# Supplementary Note: Interface Variants of a Minibinder against Glycine Cleavage System Protein H

## The target and its site

The target was glycine cleavage system protein H from Sporomusaceae, possibly as a single domain of the full protein. H protein carries a lipoyl group that shuttles reaction intermediates between the enzymes of the glycine cleavage system.

Target sequence: MNETWTFPKELLYDGNRHWIQVQNGRARIGLTEYALELTGDVLYLSLPAVGTLLERGKSMGSLEAGKWIGRLEAPLSGTVSHVNETALQQPALINSEPYQHWLLEVVWTNEAEQQHLLSALEAAKQAEEWEENAQS

The binder was a helical minibinder of 74 residues.

Starting binder sequence: SREIYRKFEAWLSKVNFRGLSPEEGEKAVRQELLKFYMENPEIDDMLAGYSDAEQLAIARGIMQLAQEKPVLNQ

Folding the sequences together gives this model.
């Protein structure tokens, strides 16, 4: 059986891949422990430049990991205000401390989108359902 | 996947790899593929029928082929 994944209660989630930390109209976005179990160790990471306009559901980056390569989908619309240069230079830190190493910070352009984000309990439940479906 | 490689090859033709060691060139190609994926949303449609494992294999095959081109060895 798979191990239980941690979803910190103070964060919001877009389902199974990203955590979102909201503060004063800004949001930091990172990868959940669950997502990183599915991708494996992050080898390379590409993120948009500061000033880029993100649209919810569209690309906000891409990564290559041991078991996965693909685009990262933005969980919310906003303007990129910061990119975590440490994570870009040392992507493996994301795996070791996923809730410490955010990817990027945005200034929200549509705060109503927060209504689509999940609590930690909801995210944990969704991860369990995903595991059951992937194993069937 | 041959179409994705041809598009990526065209993308790489715009990148200057001169002065890079073979190791630096390999890392640069990997980084460029990620940038290519991020900036070219039509790739999603081309990959839509493939599993995660298949998409990874396609990407690594593309990177291997691109790293064998003379432009990267200059």
């Amino acid at each position: 059986m798979n191990e239980t994944w941690t979803f910190p209660k103070e964060l919001l989630y877009d389902g199974n891949r990203h955590w979102i930390q909201v503060q004063n109209g800004r949001a930091r976005i990172g990868l959940t422990e669950y997502a990183l179990e599915l991708t494996g160790d992050v080898l390379y990471l590409s993120l948009p430049a500061v000033g880029t306009l993100l649209e919810r559901g569209k690309s906000m980056g891409s990564l290559e990991a041991g078991k996965w390569i693909g685009r990262l989908e933005a969980p919310l619309s906003g303007t990129v205000s910061h990119v975590n240069e440490t994570a870009l230079q040392q992507p493996a830190l994301i795996n070791s401390e996923p809730y410490q190493h955010w990817l990027l910070e945005v200034v929200w352009t549509n705060e109503a989108e927060q209504q689509h984000l999940l609590s930690a309990l909801e995210a944990a439940k969704q991860a369990e359902e995903w595991e059951e479906n992937a194993q069937s | 996947s041959r179409e994705i490689y041809r598009k990526f090859e065209a993308w790489l033709s715009k990148v200057n790899f001169r002065g890079l060691s073979p190791e630096e060139g390999e890392k640069a190609v990997r980084q460029e593929l990620l940038k290519f994926y991020m900036e070219n949303p039509e790739i999603d449609d081309m990959l839509a029928g493939y599993s995660d494992a298949e998409q990874l294999a396609i990407a690594r095959g593309i990177m291997q082929l691109a790293q064998e081109k003379p432009v990267l060895n200059q």

The site on the target was built mostly from strands, covering L43 to S46, M60 to A65 and W68 to R71, with loop residues L47, P48, S59, G66 and K67 between them. It offered nonpolar surface at L45, L63 and I69, aromatic surface at Y44 and W68, and charge at E64, K67 and R71.

In the starting model, helix 2 of the binder supplied K27, R30, Q31, L34, Y37 and M38, helix 3 supplied D44, and helix 4 supplied D52, L56, A59 and R60. Every effect on binding reported here comes from a computed interface score, and the structures are models too; nothing was measured. Each variant was compared with the parent sequence, meaning the best-ranked design at that point.

## Helix 2 over target Y44, L45 and I69

The first variant carried R30M. In the parent sequence, binder R30 lay against target Y44 and formed a salt bridge with target E64. R30M in the binder was predicted to give a much poorer binder than the parent sequence, which therefore stayed unchanged. The model gave no reliable placement for M30, so its contacts could not be read. A likely reason is charge: methionine can cover nonpolar surface but cannot pair with E64.

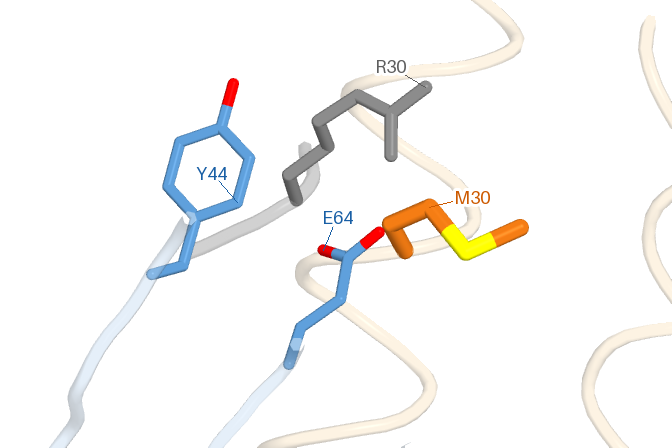
Close-up of R30M, with the old side chain in gray, the new one in orange and target residues Y44 and E64 in blue. These views use one predicted model apiece and draw its polar contacts as dashes; a bond that most other predictions lack is treated as absent in the text.

The next variant combined Q31M and Y37L, both on helix 2. The side chain of Q31 had hydrogen-bonded to the backbone of target L45, while Y37 had rested on target I69. Consider the pair together: it was predicted to improve binding by a large margin, and both mutations were carried into the parent sequence. M31 now packed against target Y44 and S46 in place of the hydrogen bond, and L37 kept the contact with I69. The gain may reflect a better nonpolar match to the strands, but the two mutations were not separated, so neither can be credited alone.

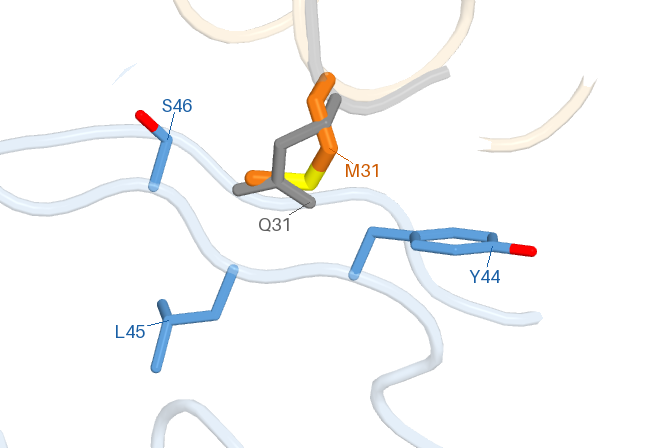
Close-up of Q31M, with target residues Y44, L45 and S46.

## Helix 4 over target W68 and I69

L56I changed a helix 4 residue that, in the new parent sequence, packed against target K67 and I69. With the parent sequence as the baseline, L56I was predicted to lower affinity for the target sharply, and it was not kept. No dependable pose emerged for I56. Leucine and isoleucine are similar in size and polarity, so the likeliest difference is side-chain shape, with the isoleucine branch sitting closer to the backbone.

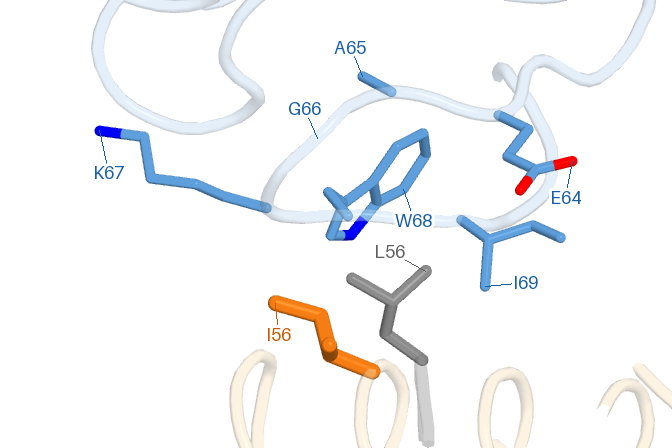
Close-up of L56I, with target residues E64, A65, G66, K67, W68 and I69.

Q55D altered the neighboring position on helix 4, where Q55 made only marginal contact with target I69. Q55D was predicted to make binding much weaker, and Q55 was retained. The modelled complex was again too uncertain to show what D55 would touch. Aspartate brings a negative charge close to a nonpolar target residue, which may be unfavorable, although so slight an original contact does not account for the size of the loss.

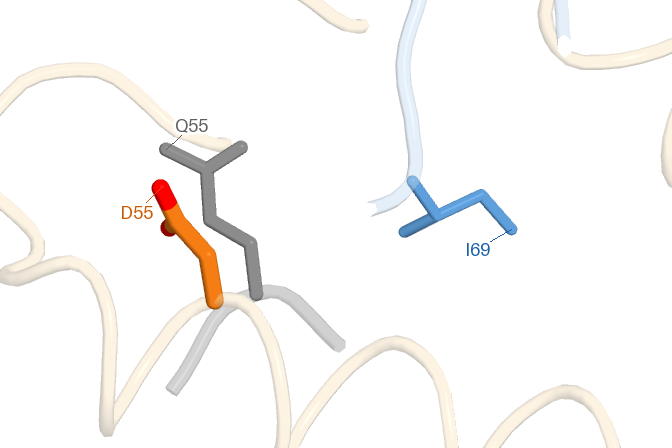
Close-up of Q55D, with the variant laid onto the earlier design's pose and target residue I69 shown.

## Basic residues of helix 2 beside target Y44 and E64

K27F replaced a lysine near the start of helix 2 that lay against target Y44. Against the parent sequence, K27F was predicted to lose on binding by a wide margin, and the lysine stayed. F27 had no trustworthy placement. Phenylalanine could in principle have met the tyrosine ring, so the contacts do not explain the result; the loss of a positive charge is one possible factor.

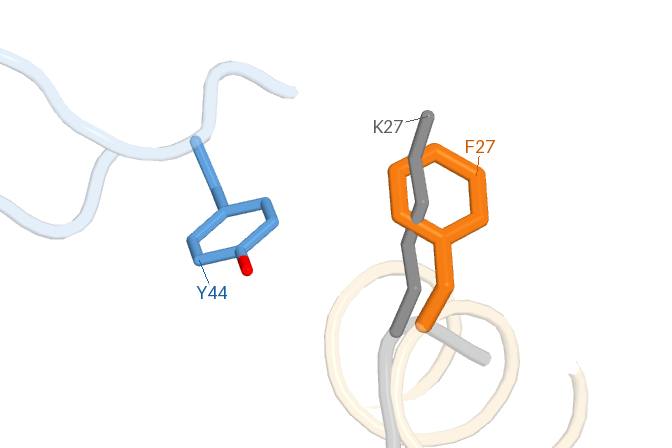
Close-up of K27F, with the variant laid onto the earlier design's pose and target residue Y44 shown.

R30M was then tried again, this time in the parent sequence that carried M31 and L37. R30 still packed against target Y44 and still paired with target E64. In this background too, R30M in the binder was predicted to be a far poorer binder than the parent sequence, and R30 was kept. The position of M30 could not be modelled with confidence. The same result in two backgrounds strengthens the inference that the positive charge opposite E64 matters.

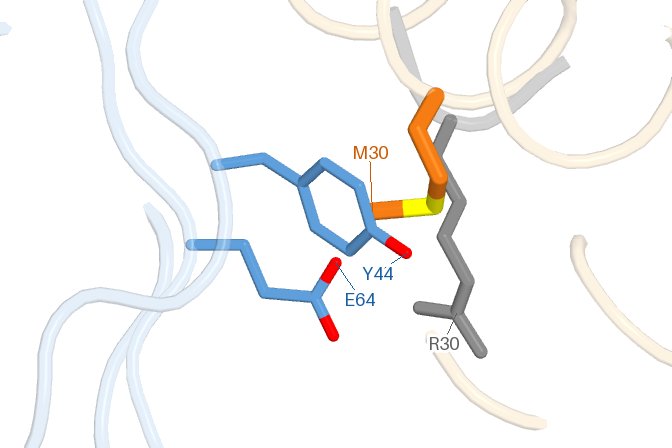
Close-up of R30M in the later background, with the variant laid onto the earlier design's pose and target residues Y44 and E64 shown.

## From the middle of helix 2 to the edges of the binder

The next variant joined L34Y + D44T + A59R, one mutation on each of helices 2, 3 and 4. L34 packed across target Y44, L45, S46, S62, L63, E64 and I69, and its backbone hydrogen-bonded to S62. Binder D44 packed on target R71 and formed a salt bridge with it, and A59 sat against target I69. Consider the three as a set: they were predicted to worsen binding severely, and none was carried forward. The complex had no reliable pose. Added bulk at 34, a lost charge at 44 and a large charged side chain at 59 could each have contributed, but the variant cannot divide the blame.

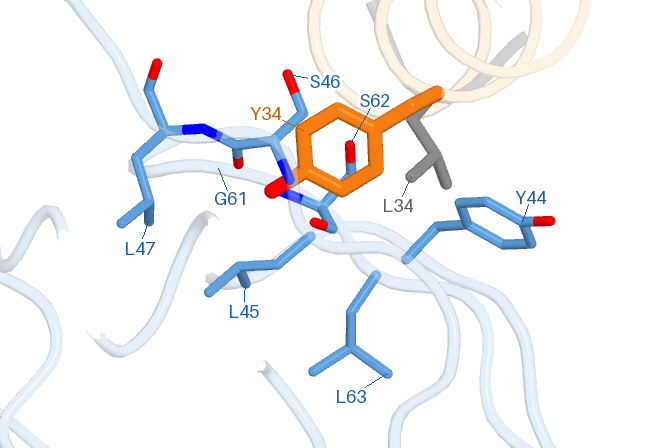
Close-up of L34Y, with the variant laid onto the earlier design's pose and target residues Y44, L45, S46, L47, G61, S62 and L63 shown.

L33F changed a helix 2 residue that only grazed target I69. With the parent sequence as the baseline, L33F was predicted to raise affinity for the target, a clear gain though not described as a large one, and F33 joined the parent sequence. F33 packed properly against I69, and L56 on helix 4 also gained contact with target W68. The larger aromatic side chain probably covered more of the nonpolar surface at I69.

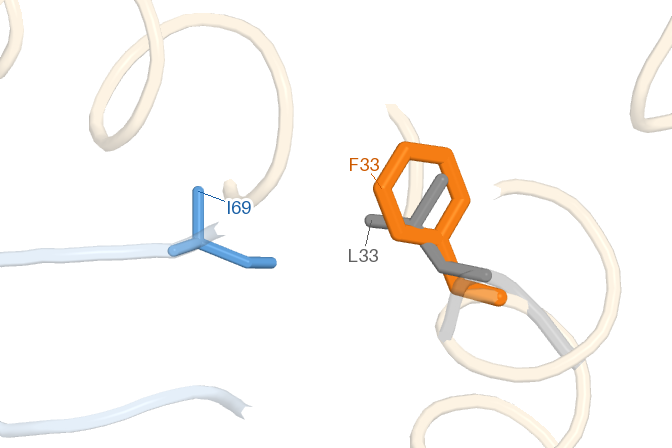
Close-up of L33F, with target residue I69.

K7R + E39D + P70F lay on helices 1, 2 and 4, and none of the original residues had a lasting contact with the target. Together, they were predicted to make binding stronger, again by a clear margin, and all three entered the parent sequence. The new residues did not touch the target steadily either, so the contacts offer no explanation. K7R and E39D preserved charge while P70F added an aromatic ring, but no single mutation can be given the credit.

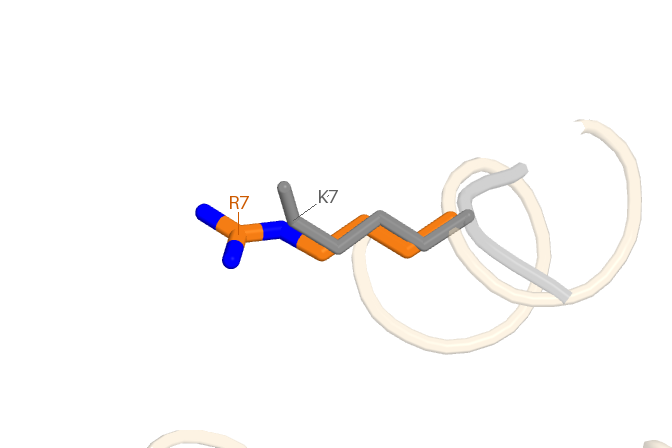
Close-up of K7R, with no target residue close enough to be drawn.

## Helix 2 along the target's strands and loops

M38E fell toward the end of helix 2, where M38 packed against target L47, P48 and G61 and its backbone hydrogen-bonded to S59. Against the parent sequence, M38E was predicted to lose heavily on binding, and methionine was retained. E38 could not be placed with confidence. The probable reason is polarity: glutamate puts a negative charge where the methionine side chain had met nonpolar L47 and P48.

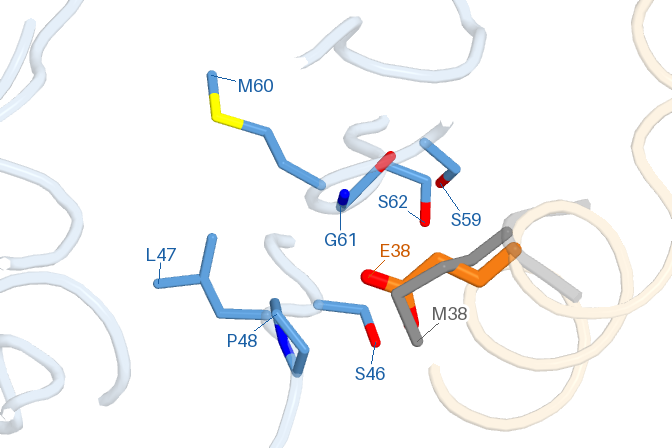
Close-up of M38E, with the variant laid onto the earlier design's pose and target residues S46, L47, P48, S59, M60, G61 and S62 shown.

L34R + L37A changed two leucines of helix 2. L34 packed on target Y44, L45, S46, S62, L63 and I69, with its backbone bonded to S62, while L37 packed on I69. L34R + L37A in the binder was predicted to be a far poorer binder than the parent sequence, so both leucines stayed. No pose was firm enough to show new contacts. Arginine places charge amid nonpolar contacts and alanine leaves less side chain to cover I69; either or both may have done the damage.

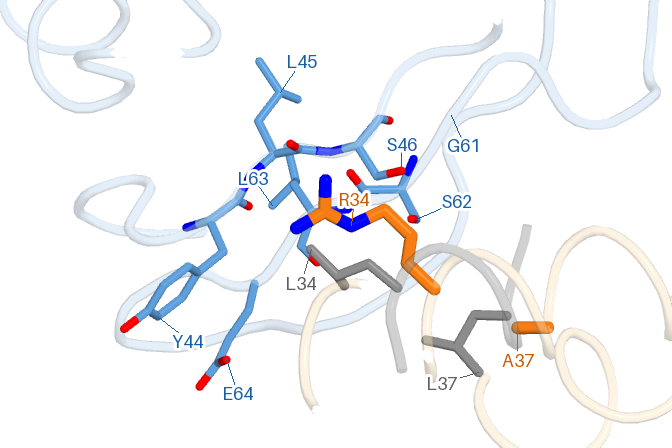
Close-up of L34R + L37A, with the variant laid onto the earlier design's pose and target residues Y44, L45, S46, G61, S62, L63 and E64 shown.

F33M + L56I brought together two positions facing target I69. F33 packed on I69 alone, and L56 packed on target K67, W68 and I69. Consider this pair, which was predicted to worsen binding greatly; neither mutation was adopted. Here the new contacts could be read: M33 made only a glancing contact with I69, while I56 kept W68 and I69 but lost K67. Weaker nonpolar coverage is a plausible reason. L56I had also fared badly alone in an earlier background, but the share due to F33M remains unknown.

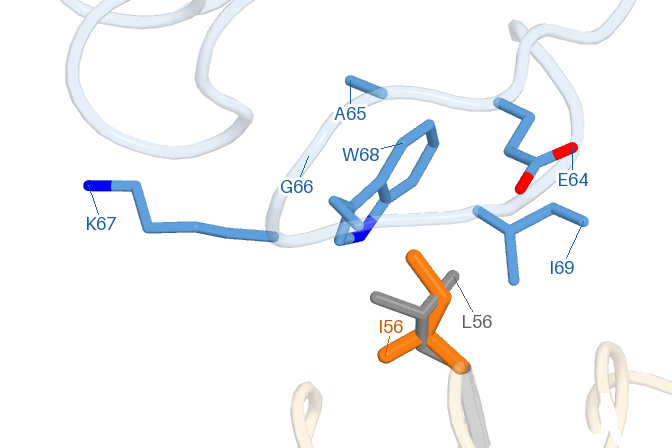
Close-up of L56I, with target residues E64, A65, G66, K67, W68 and I69.

R30M + F33M + L37M placed methionine at three helix 2 positions. R30 packed on target Y44 and paired with E64, while F33 and L37 both packed on I69. With the parent sequence as the baseline, the trio was predicted to lower affinity for the target drastically, and the parent sequence was unchanged. None of the three methionines had a dependable placement. Loss of the charge at 30 is a likely contributor, since R30M had failed by itself in earlier backgrounds, but the effects of the other two cannot be isolated.

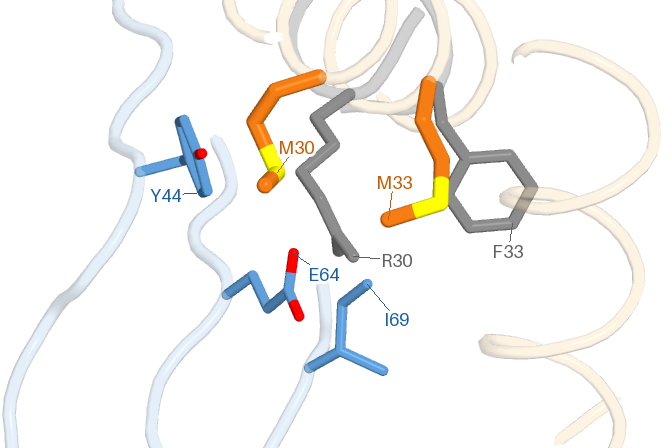
Close-up of R30M + F33M, with the variant laid onto the earlier design's pose and target residues Y44, E64 and I69 shown.

M31Q + L34A restored the starting glutamine at position 31 and shortened the side chain at 34. M31 packed on target Y44 and S46; L34 packed on Y44, L45, S46, S62, L63 and I69, with its backbone bonded to S62. The pair was predicted to make binding much weaker, and M31 and L34 remained. The model did not settle on a pose. Alanine's small side chain probably could not fill the space leucine had occupied, though the return to glutamine may also have cost something.

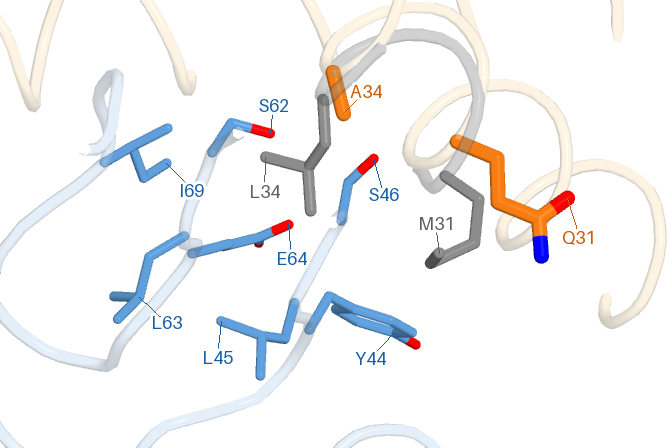
Close-up of L34A + M31Q, with target residues Y44, L45, S46, S62, L63, E64 and I69.

## Helix 3 beside target R71

D44Y changed the helix 3 aspartate that packed on target R71 and formed a salt bridge with it. Against the parent sequence, D44Y was predicted to lose on binding, plainly but less severely than the large losses above, and aspartate was kept. The tyrosine still packed on R71, but the salt bridge was gone. The likely reason is that contact with an uncharged ring did not make up for the lost charge pairing.

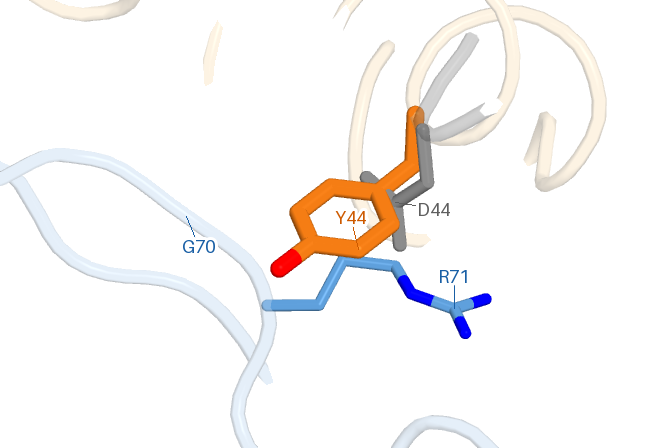
Close-up of D44Y, with target residues G70 and R71.

N16M + P41E + Q67F changed a loop residue, a helix 3 residue and a helix 4 residue. Neither N16 nor Q67 had a steady contact with the target, and P41 only brushed target R71. In the binder, the three together were predicted to be on par with the parent sequence, and they were not carried forward. M16 and F67 still made no lasting contact. E41, however, packed on R71, formed a salt bridge with it, and hydrogen-bonded through its side chain to the backbone of target S59. The contacts do not explain why these additions brought no predicted gain; an offsetting cost from any of the mutations is possible.

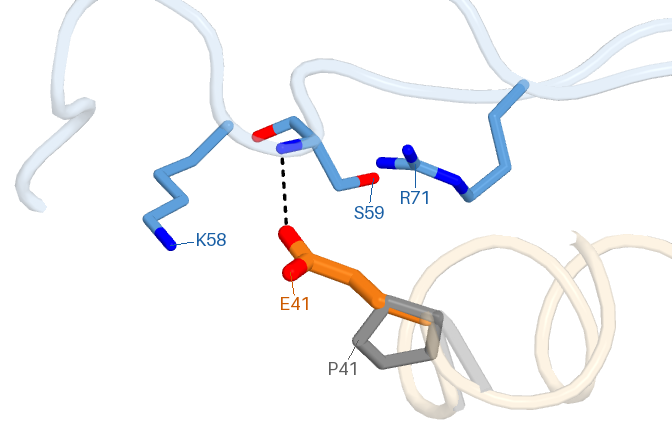
Close-up of P41E, with target residues K58, S59 and R71.

## The center of helix 2

L34P tested position 34 by itself. L34 packed on target Y44, L45, S46, S62, L63 and I69, and its backbone hydrogen-bonded to S62. Consider L34P, which was predicted to worsen binding by a large margin; leucine was retained. P34 had no reliable modelled position. Proline commonly disrupts helices, so it probably disturbed helix 2 as well as removing the leucine side chain.

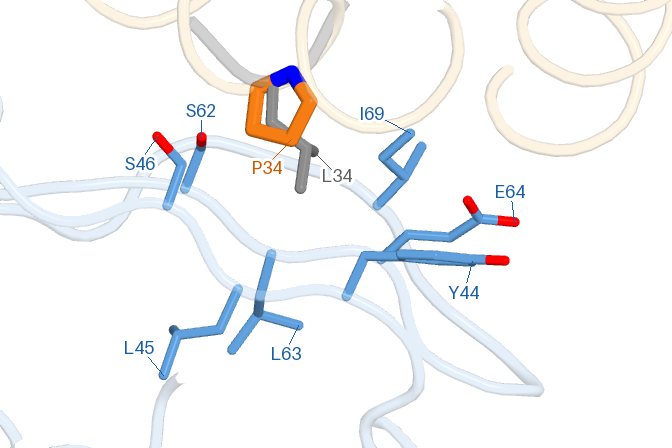
Close-up of L34P, with the variant laid onto the earlier design's pose and target residues Y44, L45, S46, S62, L63, E64 and I69 shown.

## The final design

The best-ranked design was the parent sequence that carried K7R, Q31M, L33F, Y37L, E39D and P70F. It was predicted to bind far better than the starting design, with a confidently modelled interface.

Final binder sequence: SREIYRRFEAWLSKVNFRGLSPEEGEKAVRMEFLKFLMDNPEIDDMLAGYSDAEQLAIARGIMQLAQEKFVLNQ

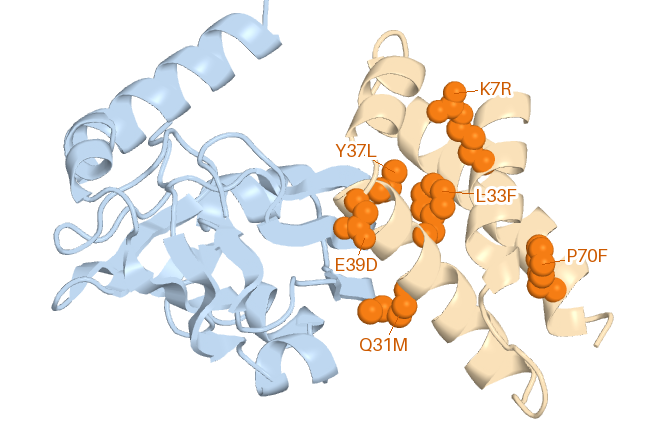
The whole final complex, with the target in pale blue, the binder in pale orange and the side chains that differ from the start as orange spheres.

## What this target wants from a binder

The predictions favor a helix 2 with a nonpolar face set between basic residues and the target's loops. At its center, leucine at 34 spans the strands from target Y44 to I69. Proline failed there alone, while tyrosine, arginine and alanine failed only in combinations, so the case for leucine is strong but not fully isolated.

Around target I69, the predictions favor phenylalanine at 33, which improved on leucine by itself. Leucine at 37 and methionine at 31 arrived together, so their separate values remain open. Methionine at 38 suits the nonpolar surface at target L47 and P48, where glutamate was strongly disfavored.

Charge appears most useful where it has a partner. Arginine at 30 faces target E64, and methionine failed there repeatedly. Aspartate at 44 faces target R71, and tyrosine was worse despite keeping contact. Lysine at 27 also outperformed phenylalanine, for reasons the contacts leave unclear. A further acidic residue at 41 gained contacts near R71 without a predicted benefit in its combination.

On helix 4, leucine at 56 is favored over even the closely related isoleucine, and aspartate at 55 is best avoided. Alanine at 59 sits against I69; arginine there was tried only within a failing set. D52, which packs on target W68, and R60, which forms a salt bridge with E64 and hydrogen-bonds to the backbone of A65, were never varied, so their importance is inferred from contacts alone.

Finally, K7R, E39D and P70F helped as a group without steady target contact, a reminder that the visible interface does not account for every predicted gain.